Researcher: The target is the Staphylococcus aureus energy-coupling factor transporter ATP-binding protein EcfA2: MTIRFDNVSYTYQKGTPYQHQAIHDVNTEFEQGKYYAIVGQTGSGKSTLIQNINALLKPTTGTVTVDDITITHKTKDKYIRPVRKRIGMVFQFPESQLFEDTVEREMIFGPKNFKMNLDEAKNYAHRLLMDLGFSRDVMSQSPFQMSGGQMRKIAIVSILAMNPDIIVVDEPTAGLDPQSKRQVMRLLKSLQTDENKAIILISHDMNEVARYADEVIVMKEGSIVSQTSPKELFKDKKKLADWHIGLPEIVQLQYDFEQKYQTKLKDIALTEEAFVSLYKEWQHEK

The starting design is a 66-residue minibinder: MTLQEEQKEFMKGLLSLAKELKKEYGFTDKEIAEVLQEVIKKYGKKYEMTPAIPQQLYFVLMAVGN

A model of the two together, with the target as the first chain:
């Protein structure tokens, strides 16, 4: 599955005194099997961009193409609905929308409404929950007897029970303890690597971006100003300052090391393990 | 009525409203989403809900038109 934006704009309340163009001149592509991060300041258009991905918002101008389906301002909802089934959208704090009596009922709600095979959906959701550390009897338990972190995991998996090809997650680890944060991020990465899904992560945590993303989309003032690898992004300190994007902790550590020893390592380390490897190589050549 | 039971009934009410707006009044998916967001904004804070559309309501919107 591929999603392509061609010259996309979106204007809220167009034709009124209160109109606001939230995004403009957007050109990008999301491919299944890749891990994208979207970063930028509040009000840069990230939320509007992702709502055009699932066509909840239709482009004001330009086109969004999902495989063979072209979406414009004029496209009827009935032609869009089959596309939405394949795109999982996890908005912030999804646990606030839980409402079923058991985990099982929560997992099959979406699949049931789409007339999917419920046994397959249930078994898939159960496996994902066990990967997240739940006991084998989780499906019969009430979500409302669980901690906030457990409820977050339940809510995320309820979207994944639809077995989407593309998963958009908006700050999925906000407010979680460190262990729950690692479990959620590891699950999302495994969906990319083991199941060939696309992950589109909105995050303000540059450590998450550096560790997990293949490509980083930087948004500023309603448009995409950069789409590069994390390594290329974090090399350019001048652009990062212009875009108000911080450094990951490990990249900052590397730059502090390079300043202290008046040297430059061969590459940018995105993880602690990568930094140790670069340090050992530097030390050997010294 | 417990807070959990109130939230459950609130969510069921949102599902019923979404179905009615689509079937009886012919609202578009975007118009339904806007109505639900305003209802959640006004009445959902008690349940710590965000104004974003819950994924379960989105699934209902997609199913009712077929």
């Amino acid at each position: 599955m591929t999603i392509r934006f061609d010259n996309v704009s979106y204007t809220y309340q167009k034709g009124t005194p209160y109109q606001h163009q939230a995004i403009h001149d957007v050109n990008t592509e999301f491919e299944q099997g890749k891990y994208y991060a979207i970063v930028g300041q509040t009000g840069s258009g990230k939320s509007t961009l992702i709502q055009n991905i699932n066509a909840l918002l239709k482009p004001t101008t330009g086109t969004v193409t999902v495989d063979d389906i072209t979406i414009t301002h004029k496209t009827k909802d009935k032609y869009i609905r089959p596309v939405r089934k394949r795109i999982g959208m996890v908005f912030q704090f999804p646990e606030s929308q839980l409402f079923e009596d058991t985990v099982e009922r929560e997992m099959i709600f979406g699949p049931k409404n789409f007339k999917m095979n419920l046994d397959e959906a249930k078994n898939y959701a159960h496996r994902l929950l066990m990967d997240l550390g739940f006991s084998r009897d989780v499906m019969s338990q009430s979500p409302f007897q669980m901690s906030g972190g457990q409820m977050r995991k339940i809510a995320i998996v309820s979207i994944l029970a639809m077995n989407p090809d593309i998963i958009v997650v908006d700050e999925p680890t906000a407010g979680l303890d460190p262990q729950s944060k690692r479990q959620v991020m590891r699950l999302l990465k495994s969906l990319q690597t083991d199941e060939n899904k696309a992950i589109i992560l909105i995050s303000h945590d540059m450590n998450e971006v550096a560790r997990y993303a293949d490509e980083v989309i930087v948004m500023k003032e309603g448009s995409i100003v950069s789409q590069t690898s994390p390594k290329e992004l974090f090399k350019d300190k001048k652009k990062l300052a212009d875009w108000h994007i911080g450094l990951p902790e490990i990249v900052q550590l590397q730059y502090d090391f390079e300043q202290k020893y008046q040297t430059k390592l061969k590459d940018i380390a995105l993880t602690e393990e990568a930094f140790v490897s670069l340090y050992k190589e530097w030390q050997h050549e010294k | 009525m417990t807070l959990q039971e109130e939230q459950k009934e609130f969510m069921k009410g949102l599902l019923s409203l979404a179905k009615e707006l689509k079937k009886e009044y012919g609202f578009t998916d975007k118009e339904i989403a806007e109505v639900l967001q305003e209802v959640i904004k006004k009445y959902g804070k008690k349940y710590e809900m965000t104004p974003a559309i819950p994924q379960q309501l989105y699934f209902v919107l997609m199913a009712v038109g077929n």

Where does it sit?

Modeller: Structures and outcomes here are all computed, not measured. The binder's first helix lays M11 and L15 against target F99, while its K8 pairs with target D101. On the second helix, D29 forms salt bridges with target R81 and R84. On the third, Q55 meets target M89 and F91, and M62 meets target F114.

Researcher: Does Y58R, on the third helix, make a stronger or weaker predicted binder?

Modeller: Weaker, and with no reliable pose. Y58 only grazes target N54, L56 and R84. Arginine may bring charge into partly greasy surroundings, but there are no trustworthy new contacts to confirm that. Y58 stays.

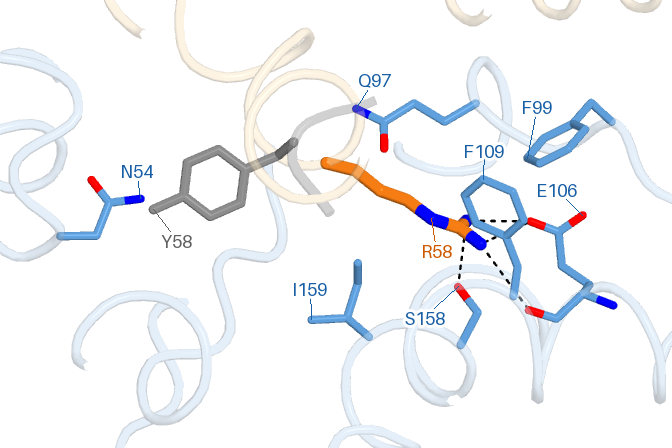
Y58R near target N54, F109 and I159, with the old side chain gray, the new one orange and target residues blue. Here and below, any dashes link polar atoms that lie close in one sampled model; the text counts only contacts that most of the models share.

Researcher: How does L15I with T28S and K30E compare with the best design so far?

Modeller: It outperforms it in predicted affinity, so all three carry forward. I15 keeps leucine's packing on target F99 and F109, and loop residue 28 still just brushes target D77. Residue 30 trades packing on target L57 for slight contact with K58, whose charge suits glutamate. Binder N66 also gains target N113 and F114. No single replacement can take the credit.

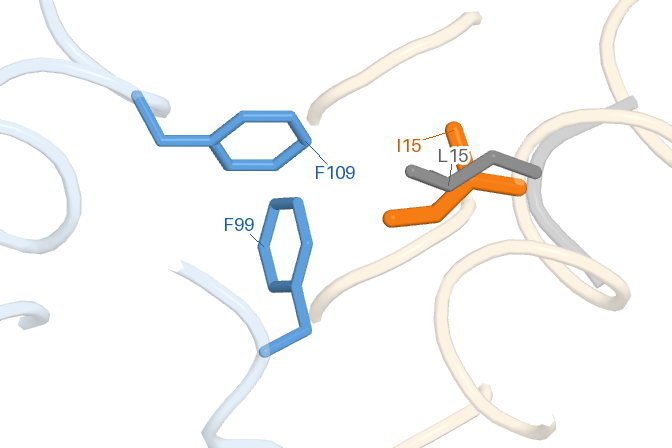
L15I beside target F99 and F109.

Researcher: Would you expect L61R, on the third helix, to loosen the hold?

Modeller: No, the modelled hold tightens, and R61 is kept. Leucine hardly reaches target L56 and R84, whereas arginine packs against both. That added contact seems to outweigh having two positive charges close together.

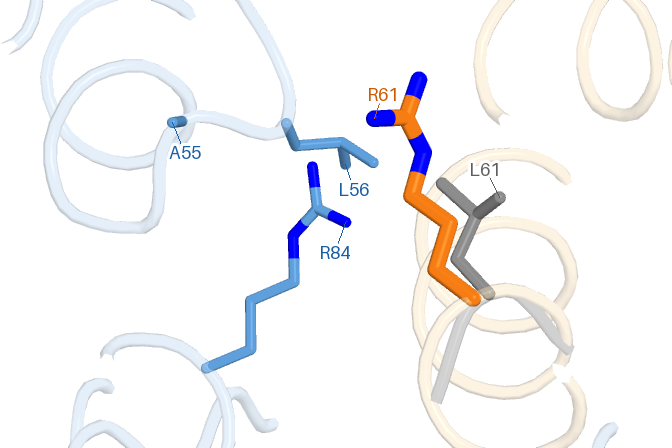
L61R with target A55, L56 and R84.

Researcher: Is Q55S with R61N and G65L stronger or weaker?

Modeller: Weaker in the prediction, so they are dropped. Binder Q55 hydrogen-bonds to the backbone of target M89 and F91 and packs on F91, P94 and Q97; the shorter serine retains only a hydrogen bond to Q97. N61 exchanges packing for a hydrogen bond to target R84, and L65 preserves glycine's backbone bond to target R81. Lost reach is a plausible cause, though the replacements aren't separated.

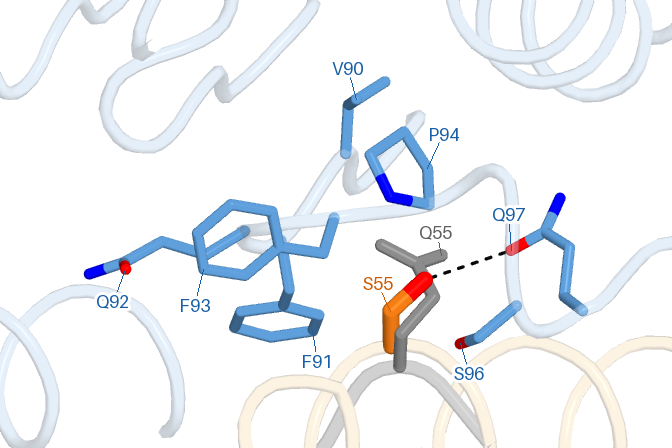
Q55S among target F91, P94 and Q97.

Researcher: How does P54K with R61L compare?

Modeller: Its predicted affinity falls short of the best design so far, and the pose shifts. On the third helix, P54 rests on target F91, whereas lysine packs on target L56 and bonds to its backbone. L61 gives up arginine's packing, which fits the earlier round, although K54 may contribute too.

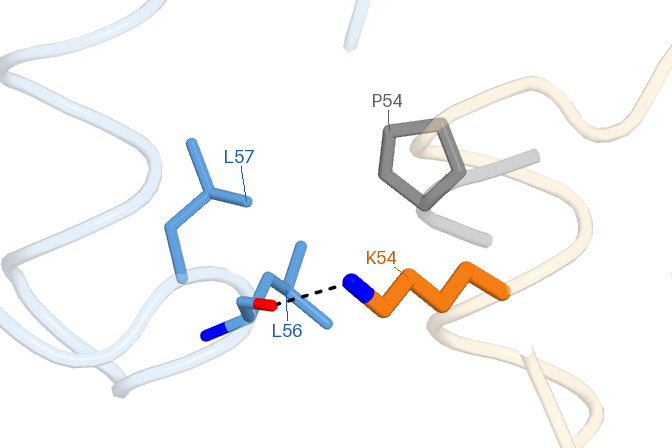
P54K near target L56 and L57, with the old binder overlaid on the new pose.

Researcher: Would Q7Y, on the first helix, loosen the hold?

Modeller: Yes, it is predicted to loosen. Q7 has no stable contact in the best design so far, and tyrosine adds a hydrogen bond to the backbone of target S96. However, binder G65 loses its bond to target R81, and binder Q4 moves from target M151 to F144. The local gain may not cover those changes, and Q7 stays.

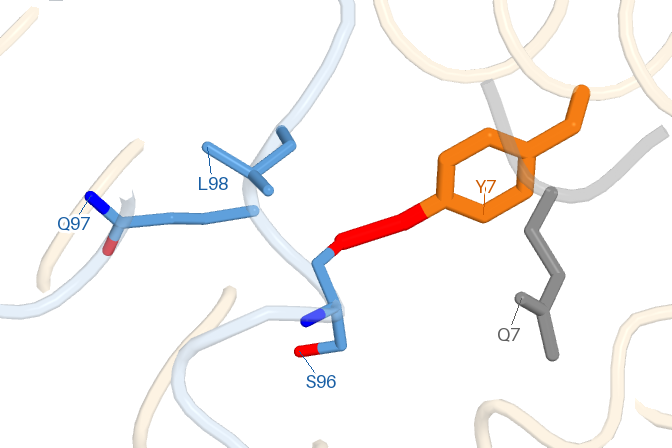
Q7Y beside target S96, Q97 and L98.

Researcher: Does M11K give a stronger or weaker binder?

Modeller: Weaker, as modelled. Binder M11 packs on target Q97 and F99. Lysine keeps F99 and bonds to the backbone of target S96 and L98, but loses Q97. Those bonds probably don't repay the cost of shielding a charge from water, so methionine remains.

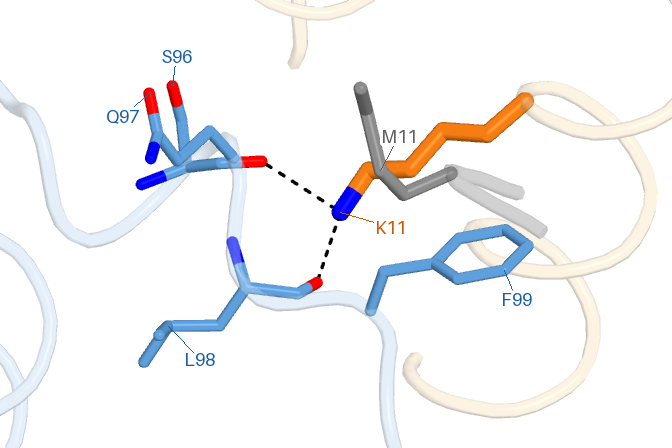
M11K with target S96, Q97, L98 and F99.

Researcher: How does M49P, in the loop before the third helix, compare?

Modeller: It falls short in predicted affinity. Methionine only skims target S96, while proline packs on target F93. Across the interface, binder D29 loses its backbone bond to target D77 and its salt bridge with R84. A stiffer loop might seat the binder differently, and the replacement is dropped.

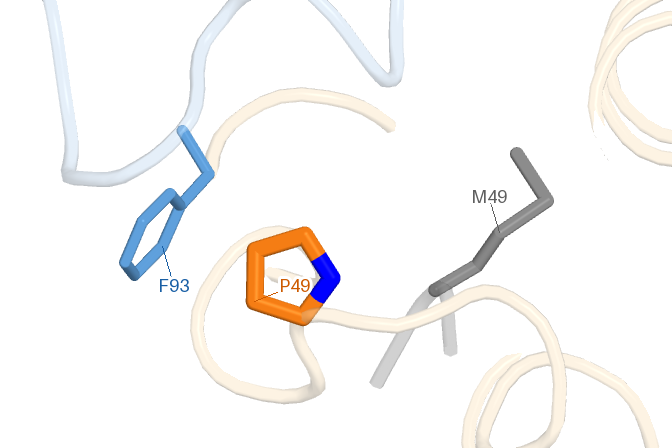
M49P next to target F93, with the old binder overlaid on the new pose.

Researcher: Would you expect K8Y to loosen the hold?

Modeller: Yes, the computed hold loosens. Binder K8 packs on target F99 and F144 and forms a salt bridge with D101. Tyrosine extends the packing to target L98 and P143 but cannot supply the charge. The salt bridge appears to be worth more, so K8 stays.

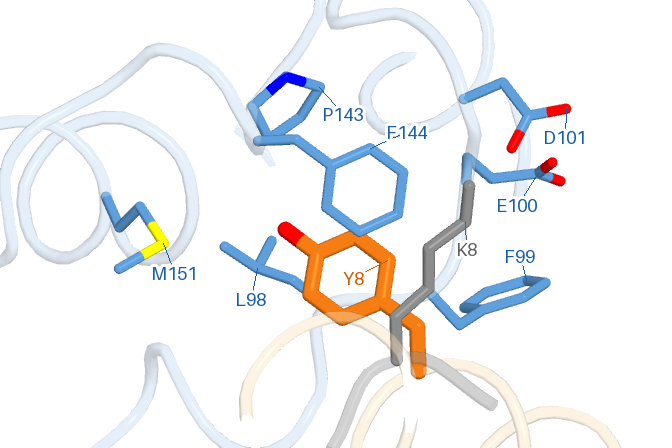
K8Y among target L98, F99, D101, P143 and F144.

Researcher: Is K12F with P54W stronger or weaker?

Modeller: It is predicted to be weaker, and takes a different pose. On the first helix, K12 packs on target F99, which phenylalanine scarcely meets. W54 loses proline's contact with target F91 and finds no lasting substitute. The bulky rings may not fit the original arrangement, though either could be responsible.

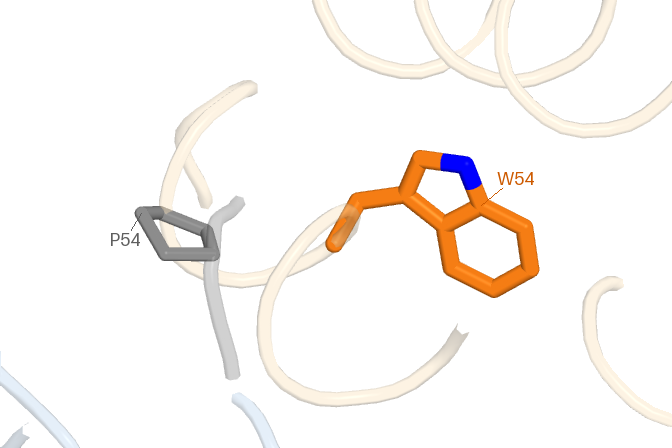
P54W, with the old binder overlaid on the new pose and no target residue near enough to draw.

Researcher: How does Q56D with Y58H and A63L, all on the third helix, compare?

Modeller: It falls far short in the prediction, and no dependable pose emerges. In the best design so far, Q56 packs on target S96 and A63 on target F109, while Y58 lies against target M89 and F91 and bonds to the M89 backbone. Histidine might lose that reach, leucine might crowd F109, or aspartate might resist burial; the contacts can't tell us which.

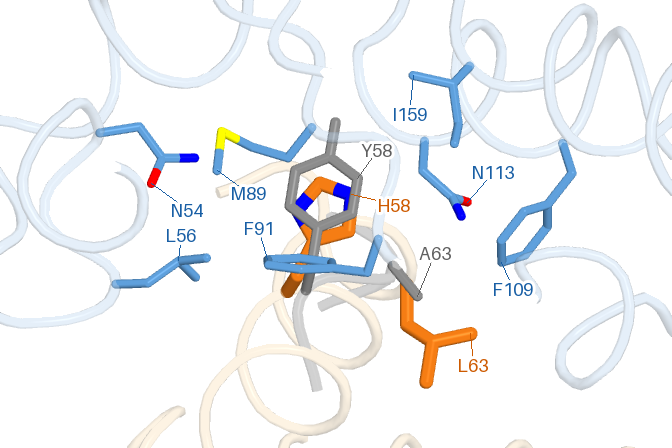
Y58H and A63L near target M89, F91, F109 and N113.

Researcher: Would Q4S with E30T loosen the hold?

Modeller: Yes, in the model it does. Binder Q4 packs on target M151, and binder E30 now forms a salt bridge with target K58. Neither shorter, neutral side chain holds a contact. Both losses could matter, so Q4 and E30 stay.

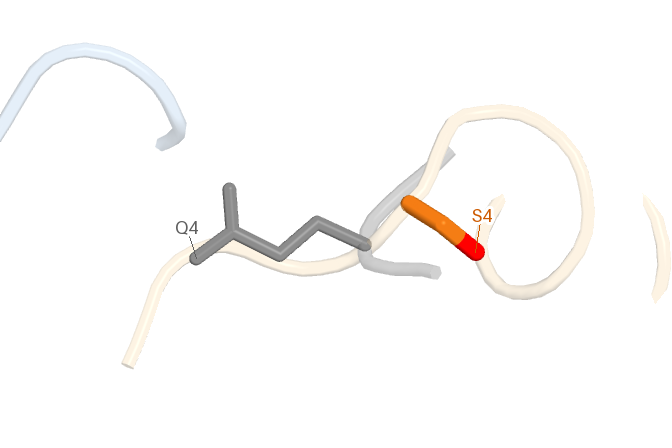
Q4S, with the old binder overlaid on the new pose and no target residue within drawing range.

Researcher: Is E30Q with R61E and G65P stronger or weaker?

Modeller: Much weaker by prediction, with a shifted pose. Q30 swaps the salt bridge with target K58 for a hydrogen bond to target Y10. E61 loses the packing on target L56 and R84 and bonds to target R81 through its own backbone. P65 loses glycine's bond to R81. Glutamate looks suited to these arginines, yet forms no salt bridge; blame can't be assigned to one replacement.

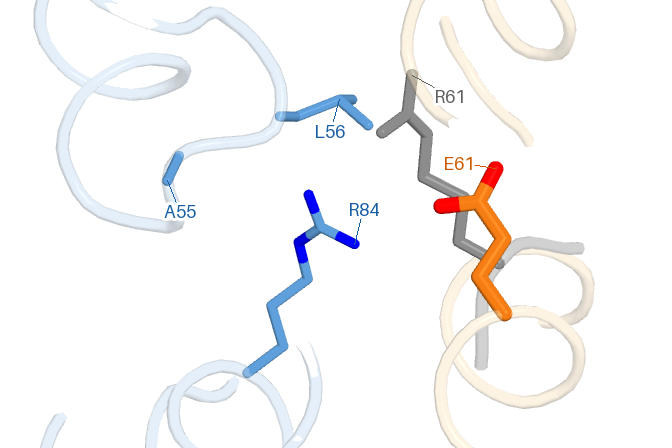
R61E with target A55, L56 and R84.

Researcher: How does Q4T alone compare?

Modeller: Its predicted affinity falls far below that of the best design so far. Binder residue 4 switches from target M151 to F144. Threonine's branched side chain suits a helix less well than glutamine, but the contacts don't explain so large a drop. Q4 remains.

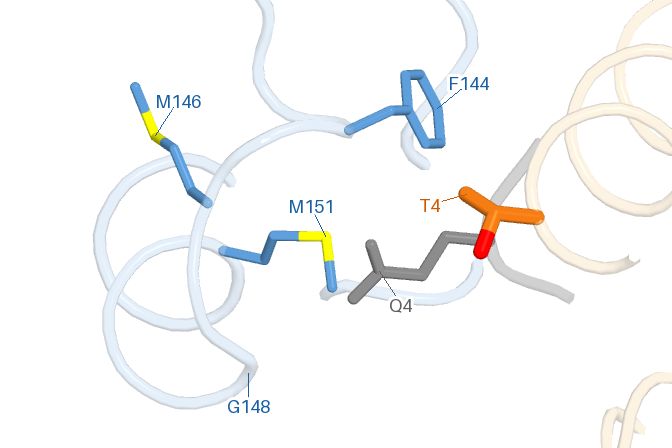
Q4T near target F144, M146 and M151.

Researcher: Would Q7Y together with A52S loosen the hold?

Modeller: No, the predicted hold tightens, and both are kept. Where Q7 has no firm contact, Y7 now bonds to the backbone of target S96 and L98 and packs on F99 and F144, using both hydroxyl and ring. In the loop, A52 lightly touches target Q92, F93 and S96, while serine has no steady partner. Since Q7Y alone fares worse, A52S makes the difference here, perhaps indirectly by letting the tyrosine settle.

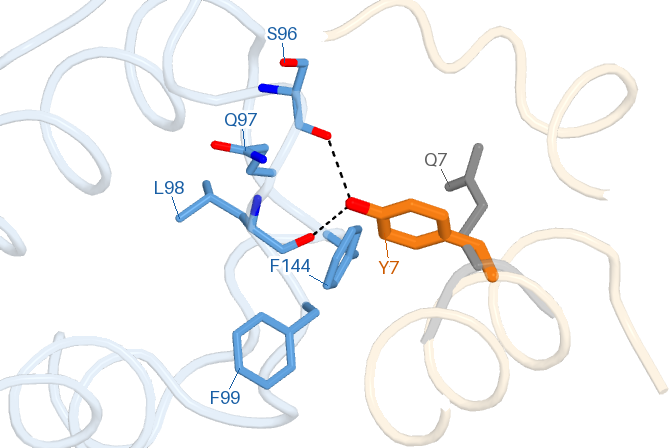
Q7Y with target S96, L98, F99 and F144, the old binder overlaid on the new pose.

Researcher: Does Q37S with R61Y make it stronger or weaker?

Modeller: Neither; predicted binding is comparable, and the best design so far stands. Residue 37, on the second helix, has no persistent contact either way. R61 now bonds to the backbone of target A55 and packs on R84. Tyrosine packs on target R81, R84, K85 and F114 and bonds to the R81 and K85 backbone. Binder P54 loses target F91, however, and binder Q56 and F59 lose target Q97, which may cancel the gain.

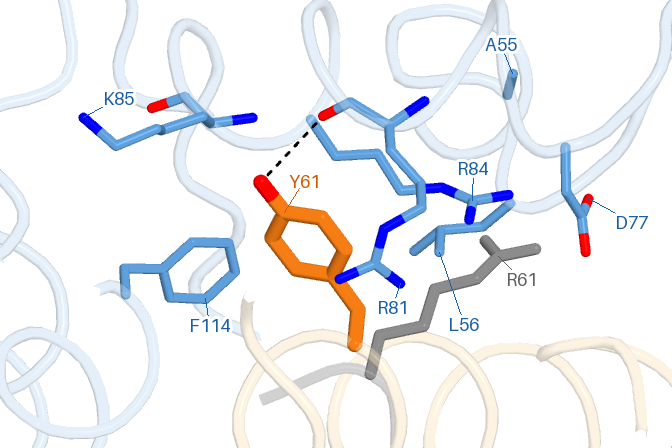
R61Y among target R81, R84, K85 and F114.

Researcher: How does Q56L with R61T compare?

Modeller: It outperforms the best design so far in predicted affinity, and both are kept. Binder L56 gives up glutamine's hydrogen bond to target Q97 and makes no regular contact. T61 loses the bond to target A55 but packs on and hydrogen-bonds to R84, without arginine's repulsion. Binder K22 also gains a salt bridge with target D77. Charge relief may help, though leucine could contribute by stabilizing the helix.

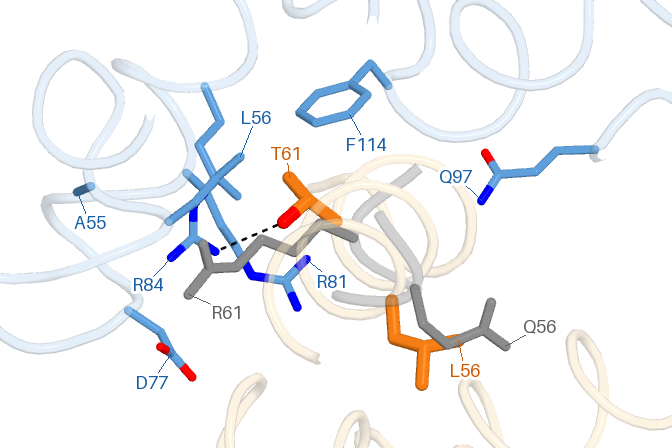
R61T and Q56L with target A55, R84 and Q97.

Researcher: Which design comes out best overall?

Modeller: That one, carrying Q7Y, L15I, T28S, K30E, A52S, Q56L and L61T. Its interface is confidently modelled, and it is predicted to bind far better than the start: MTLQEEYKEFMKGLISLAKELKKEYGFSDEEIAEVLQEVIKKYGKKYEMTPSIPQLLYFVTMAVGN

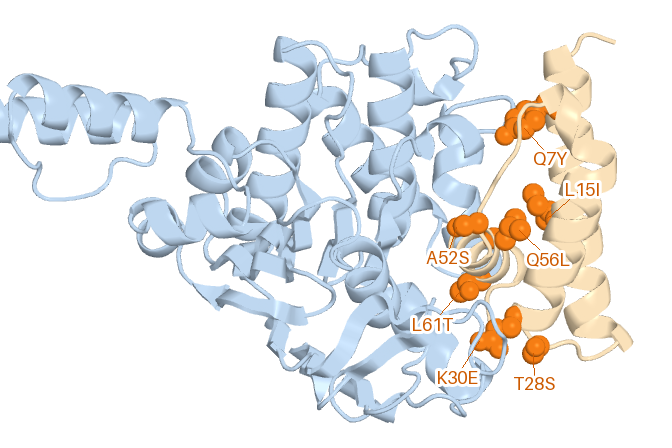
The final complex, with the target pale blue, the binder pale orange and side chains that differ from the start as orange spheres.

Researcher: What does this target want from a binder?

Modeller: The predictions favor nonpolar packing bordered by matched charges. On the first helix, that means M11 and I15 against target F99, Q4 by target F144, and Y7, accompanied by S52, reaching the target backbone. On the third, Q55 and Y58 cover target F91, while F59 and M62 cover target F109. Binder K8 pairs with target D101, D29 with R81 and R84, and E30 with K58. Position 61 does best with a side chain that engages target R84, and it needn't be charged.

The predictions discourage lysine at 11, arginine at 58, tyrosine at 8, proline at 49 and especially threonine at 4. Replacing P54, Q55 or G65 also fares poorly, though only in combinations. Extra local contacts often bring no predicted gain when others are lost across the interface.